# Design review: a minibinder against pantoate--beta-alanine ligase

The target is pantoate--beta-alanine ligase (AMP-forming) from Bacillales, the enzyme that makes pantothenate. The sequence used here may represent a single domain.

The site spans a stretch of beta sheet, an adjacent helix and several loops, with a mix of hydrophobic, polar and charged side chains. The starting binder has 81 residues, with a short strand and three helices.

Target sequence: MVTVVNKLFNIVMPDYAYFGKKDAQQLAIVEQMVKDFNHAVEIIGIDIVREADGLAKSSRNVYLTEQERQEAVHLSKSLLLAQALYQDGERQSKVIIDRVTQYLESHISGRIEEVAVYSYPQLVEQHEITGRIFISLAVKFSKARLIDNIIIGAE

Starting design: SDFDKFFIFLFPNFEVDIVELDALIRAAIKRHPKHVEYYERRSEEVLEEIKDDEDLREVYRAMKRVLRRFREKWREYLRNQ

All structures and outcomes here are computed predictions, untested by experiment. Each mutant is made from and compared with the reference, meaning the best design so far. Mutations always refer to the binder.

## 1. L56->W

Binder loop residue L56 rests on target V4 and K7. Honestly, the L56->W mutant looks like a wash in the predictions, and the reference stays. Tryptophan keeps target K7 and trades V4 for L8 and I11, suggesting room for a larger side chain but little reward.

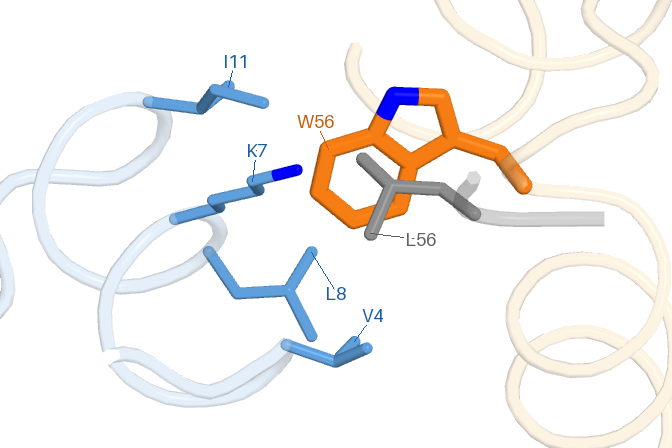
L56->W beside target V4, K7, L8 and I11, with the old side chain gray, the new one orange and target residues blue. Only one of the repeated predictions is pictured each time, with dashes for its possible hydrogen bonds; the text counts only contacts that most of the models share.

## 2. K5->R/D17->L/R42->K

Binder K5 touches target D15, D17 hydrogen-bonds to target S58 and S59, and R42 bonds to the backbone of target I11. Our calculations indicate that this combination disfavors complex formation. R5 gains a salt bridge to target D15 and backbone hydrogen bonds, while L17 and K42 only pack. Their lost hydrogen bonds may outweigh that gain, though the effects cannot be separated.

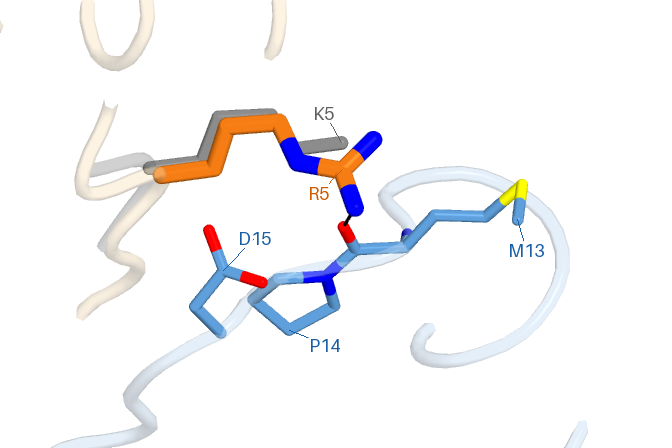
K5->R with target M13, P14 and D15.

## 3. A28->F

A28, in the binder's first helix, sits against target Y18. In silico, the A28->F variant's affinity declines relative to the reference. Phenylalanine still meets Y18, but binder A27 loses target I46 and binder H32 loses target Y16. The ring probably crowds a closely fitted helix.

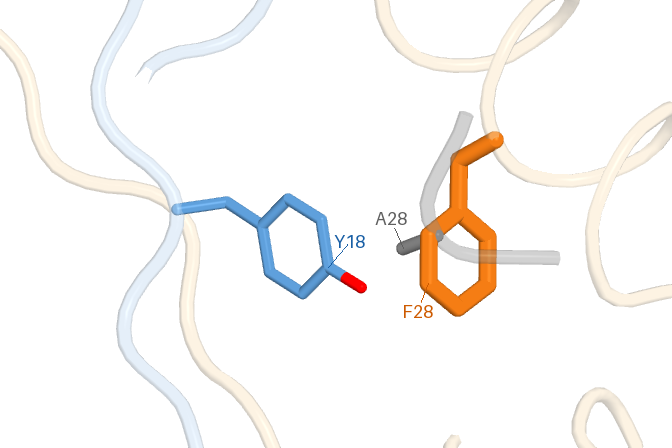
A28->F with target Y18.

## 4. D17->Y

Binder loop residue D17 lies against target S58 and S59 and hydrogen-bonds to both. D17->Y seems to diminish predicted affinity sharply. Tyrosine finds no lasting contact, and the binder shifts on the target. The small carboxylate may be an anchor that a bulky ring cannot replace.

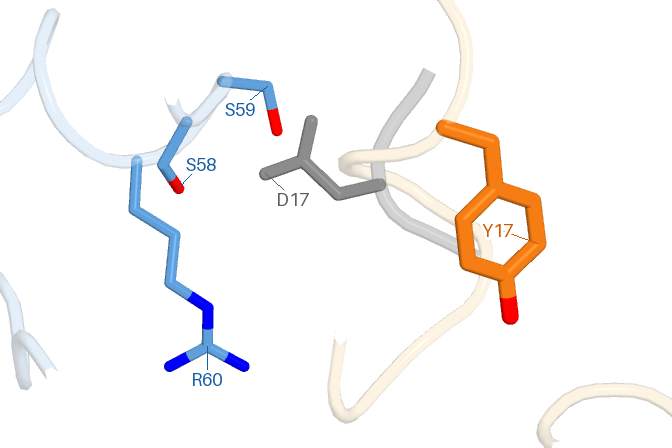
D17->Y with target S58, S59 and R60.

## 5. I8->L/D17->L/E20->K

Binder strand residue I8 grazes target Y18, D17 bonds to the target's serine pair, and E20 lies against target K22. Honestly, this mutant looks like a large step backward in the model. No reliable binding arrangement emerges, so new contacts cannot be read. Losing the serine bonds and placing lysine near target K22 are both plausible causes.

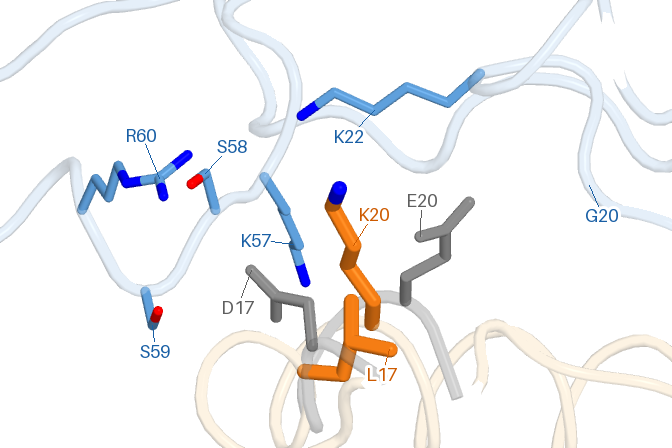
E20->K and D17->L with target G20, K22, K57, S58, S59 and R60.

## 6. H32->Y

H32, just past the binder's first helix, touches target Y16 and Y18 and hydrogen-bonds to the latter. Our calculations indicate that H32->Y disfavors complex formation. Tyrosine contacts target Y18 and I44 but gives up Y16 and the hydrogen bond. Histidine's compact, polar ring seems the better fit.

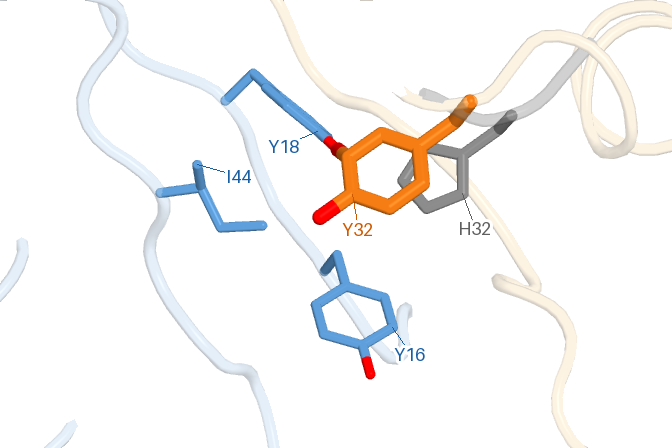
H32->Y with target Y16, Y18 and I44.

## 7. F9->R

Binder F9 nestles against target L8, F9 and A17, while its backbone pairs with target Y18. In silico, the F9->R variant's affinity falls below that of the reference. Arginine keeps the backbone bond and touches target F19 but leaves the hydrophobic cluster, which likely suits a charged group poorly.

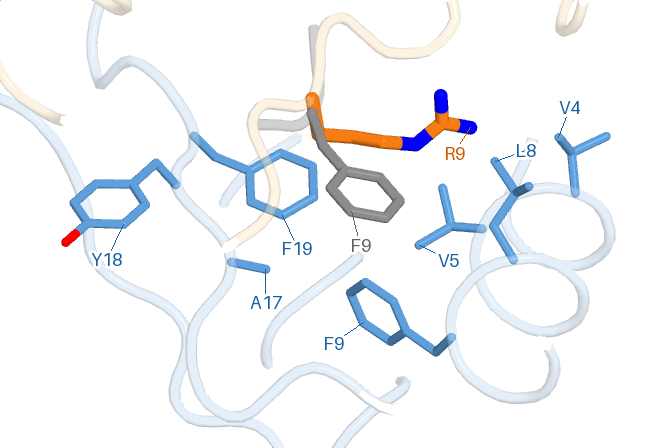
F9->R with target L8, F9, A17, Y18 and F19.

## 8. E20->W

E20, in the binder's first helix, leans on target K22. E20->W seems to diminish predicted affinity. Tryptophan retains K22, reaches target I48 and V49, and hydrogen-bonds to the backbone of target K57. These added contacts do not explain the decline, although removing a negative charge near K22 may contribute.

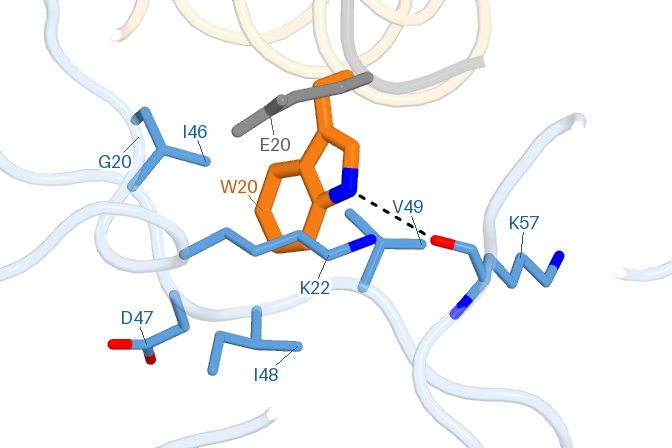
E20->W with target K22, I48, V49 and K57.

## 9. F3->Y

F3, in the binder's N-terminal loop, has no persistent contact with the target. Honestly, the F3->Y mutant looks like an improvement in the predictions, and it becomes the reference.

Y3 also stays off the target. Elsewhere, binder R31 gains a salt bridge with target E42 and binder R42 bonds to the backbone of target V12, while H32 stops packing against target Y18. Any benefit is presumably indirect. The binder strand also sits differently in this reference, with F7 against target Y16 and Y18.

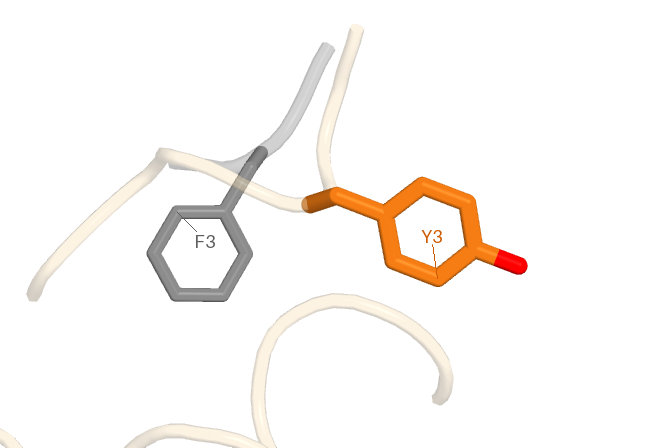
F3->Y, with no target residue near enough to be drawn.

## 10. H32->F/E49->L/D52->G

Binder H32 now touches target Y16, E49 rests on target I11, and D52 has no regular partner. Our calculations indicate that these mutations together disfavor complex formation. F32 meets target Y18 instead, L49 only brushes target I11 and V12, and G52 stays clear. The bridge from binder R31 to target E42 disappears, which may matter, but no single mutation can be blamed.

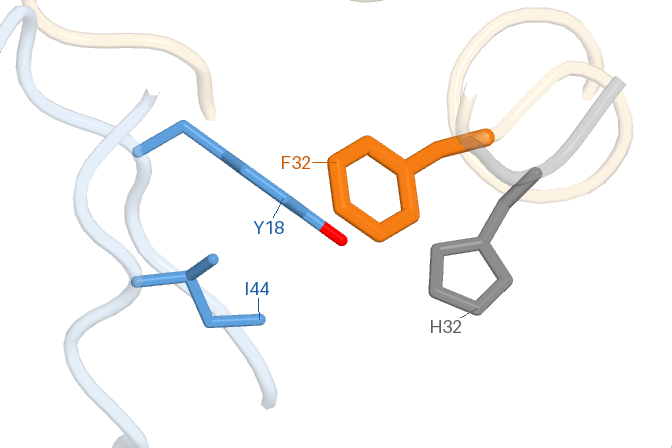
H32->F with target Y18 and I44, the old binder laid onto the new pose.

## 11. F7->K/D17->L/R31->M

Binder F7 lies on target Y16 and Y18, D17 hydrogen-bonds to target S59, and R31 pairs with target E42 while touching I44. In silico, this variant's affinity drops far below that of the reference. The binder moves, putting K7 by target M13, P14 and D15, L17 on target S58, and M31 on target Y18. Losing aromatic packing and both polar anchors together probably unseats it.

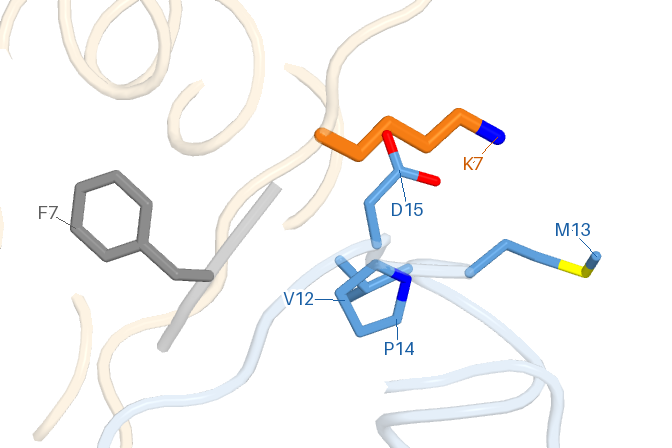
F7->K with target V12, M13, P14 and D15, the old binder superimposed on the new pose.

## 12. F11->L/P12->I/L56->N

Binder F11 skims target M1 and F19, P12 fits against target F19, D23 and Q26, and L56 touches target K7. The combination seems to diminish predicted affinity greatly. L11 has no stable contact, I12 loses target D23 but gains a backbone bond to Q26, and N56 moves to target I11. Salt bridges from binder D53 and D55 to target K7, and from R31 to target E42, all vanish, suggesting widespread disturbance.

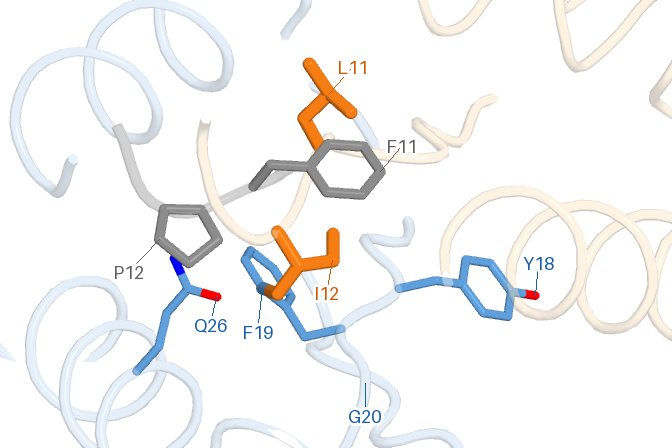
P12->I and F11->L with target Y18, F19, G20 and Q26, the old binder overlaid on the new pose.

## 13. A23->L

A23, in the binder's first helix, lightly contacts target V49. Honestly, the A23->L mutant looks like a major step backward in the model. Leucine packs more fully against V49, but binder R31 loses its bridge to target E42. The extra bulk may nudge the helix out of position.

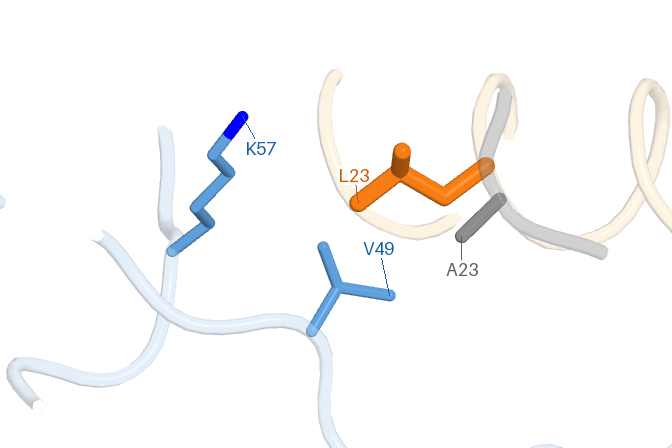
A23->L with target V49 and K57.

## 14. P12->K/D17->I/R31->H

Binder P12 contacts target F19, D23 and Q26, D17 bonds to target S59, and R31 engages target E42 and I44. Our calculations indicate that this set strongly disfavors complex formation. The binder cannot be placed with confidence. Changing several attachment points at once probably removes too much support, though their separate costs are unknown.

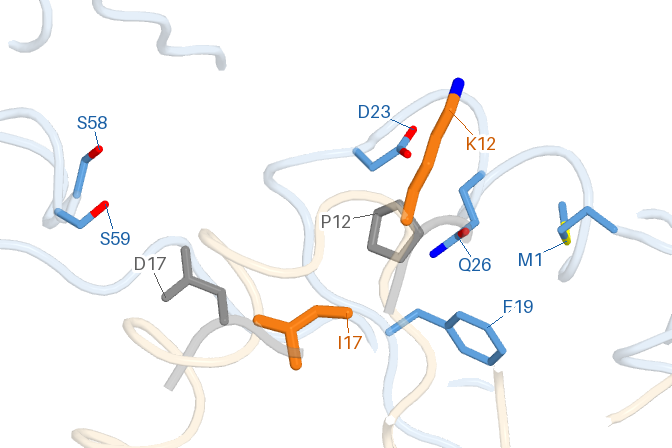
P12->K and D17->I with target F19, D23, Q26, S58 and S59.

## 15. D17->Y

In the reference carrying Y3, binder D17 hydrogen-bonds to the side chain and backbone of target S59. In silico, the D17->Y variant's affinity declines steeply. This time tyrosine finds partners, touching target G20 and bonding to Q26. A large loss with or without new contacts suggests that aspartate's hold on the serine loop is what matters.

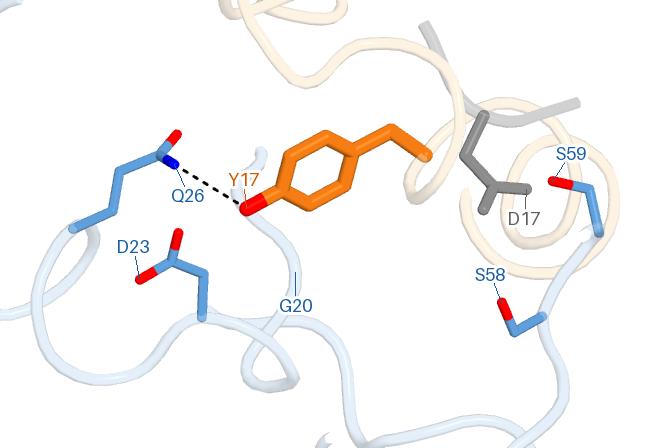
D17->Y with target G20, D23, Q26, S58 and S59.

## 16. D4->N/R26->K/H35->S

Binder D4 grazes target D15, while helix residues R26 and H35 make no sustained target contact. Together, these mutations seem to enhance predicted affinity, and the mutant becomes the reference. N4 still only grazes D15, and K26 and S35 remain off the interface. Binder H32 regains its packing on target Y18, while binder R42 loses its bond to target V12. The contacts offer no clear explanation, and no mutation can take individual credit.

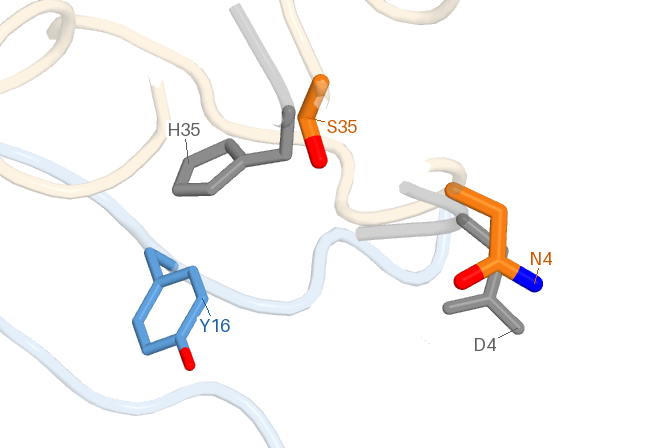
D4->N and H35->S with target Y16.

## 17. L10->V

Binder L10 lies against target F9 and F19 and pairs with the backbone of target Y18. Honestly, the L10->V mutant looks like a step backward in the predictions. Valine holds none of those contacts, and binder F6 loses target V12 and P14. The shorter, beta-branched side chain may fail to reach the hydrophobic patch, loosening the neighboring strand.

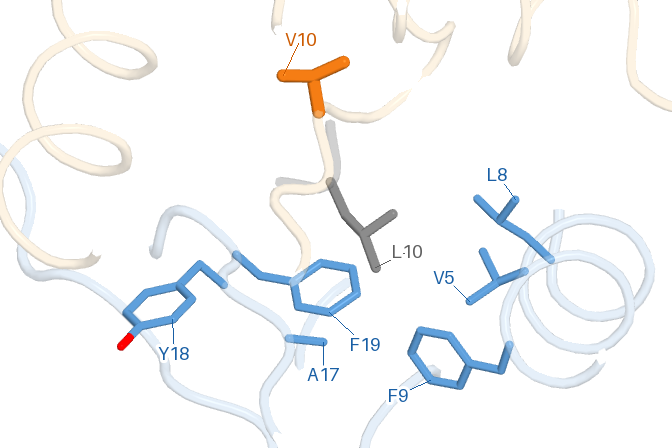
L10->V with target V5, L8, F9, A17, Y18 and F19.

## 18. F9->E/L10->W/E49->M

Binder F9 now rests on target Y18, L10 contacts target F9, Y18 and F19, and E49 brushes target I11. Our calculations indicate that the combination disfavors complex formation. E9 bonds backbone to backbone with target Y18 and touches F19, M49 packs against target I11, and W10 has no settled contact. The surrounding changes mirror those of L10->V, so losing leucine may contribute, although it is not isolated here.

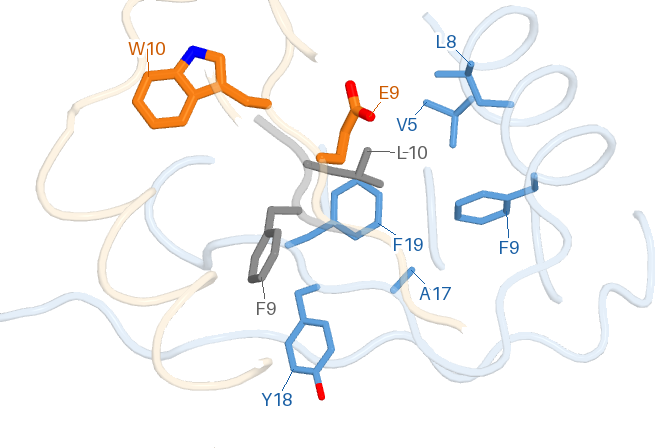
L10->W and F9->E with target V5, L8, F9, A17, Y18 and F19.

## The resulting design and what the target wants

The best design is mutant 16, which carries F3->Y/D4->N/R26->K/H35->S. It is predicted to be far better than the start, and its interface is modelled with confidence.

Final design: SDYNKFFIFLFPNFEVDIVELDALIKAAIKRHPKSVEYYERRSEEVLEEIKDDEDLREVYRAMKRVLRRFREKWREYLRNQ

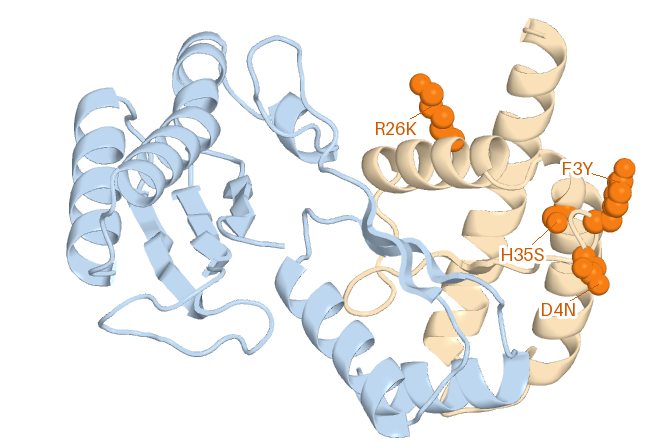
The final complex, with the target pale blue, the binder pale orange and side chains that differ from the start as orange spheres.

The predictions favor a hydrophobic binder segment that extends the target's sheet. Binder F6, I8 and L10 make backbone bonds along target D15, Y16 and Y18, while I8 and L10 cover the patch around target F9, and binder F7 and F9 lie on the target tyrosines. Leucine is preferred to valine at position 10, and phenylalanine to arginine at position 9.

Around that core, the predictions favor specific polar side chains. Aspartate at binder position 17, bonded to target S59, has the strongest support, since every mutant replacing it fares worse. Histidine is favored at 32, beside target Y16 and Y18, and glutamate at 20, beside target K22. The salt bridges from binder R31 to target E42 and from D53 and D55 to target K7 also look worth keeping, on less direct evidence.

The predictions disfavor extra bulk on the first helix's contact face, where alanine suits positions 23 and 28, although position 56 tolerates tryptophan. Added contacts alone are a poor guide. The computed gains come from keeping the interface residues and making modest changes at or beyond the edge of the site.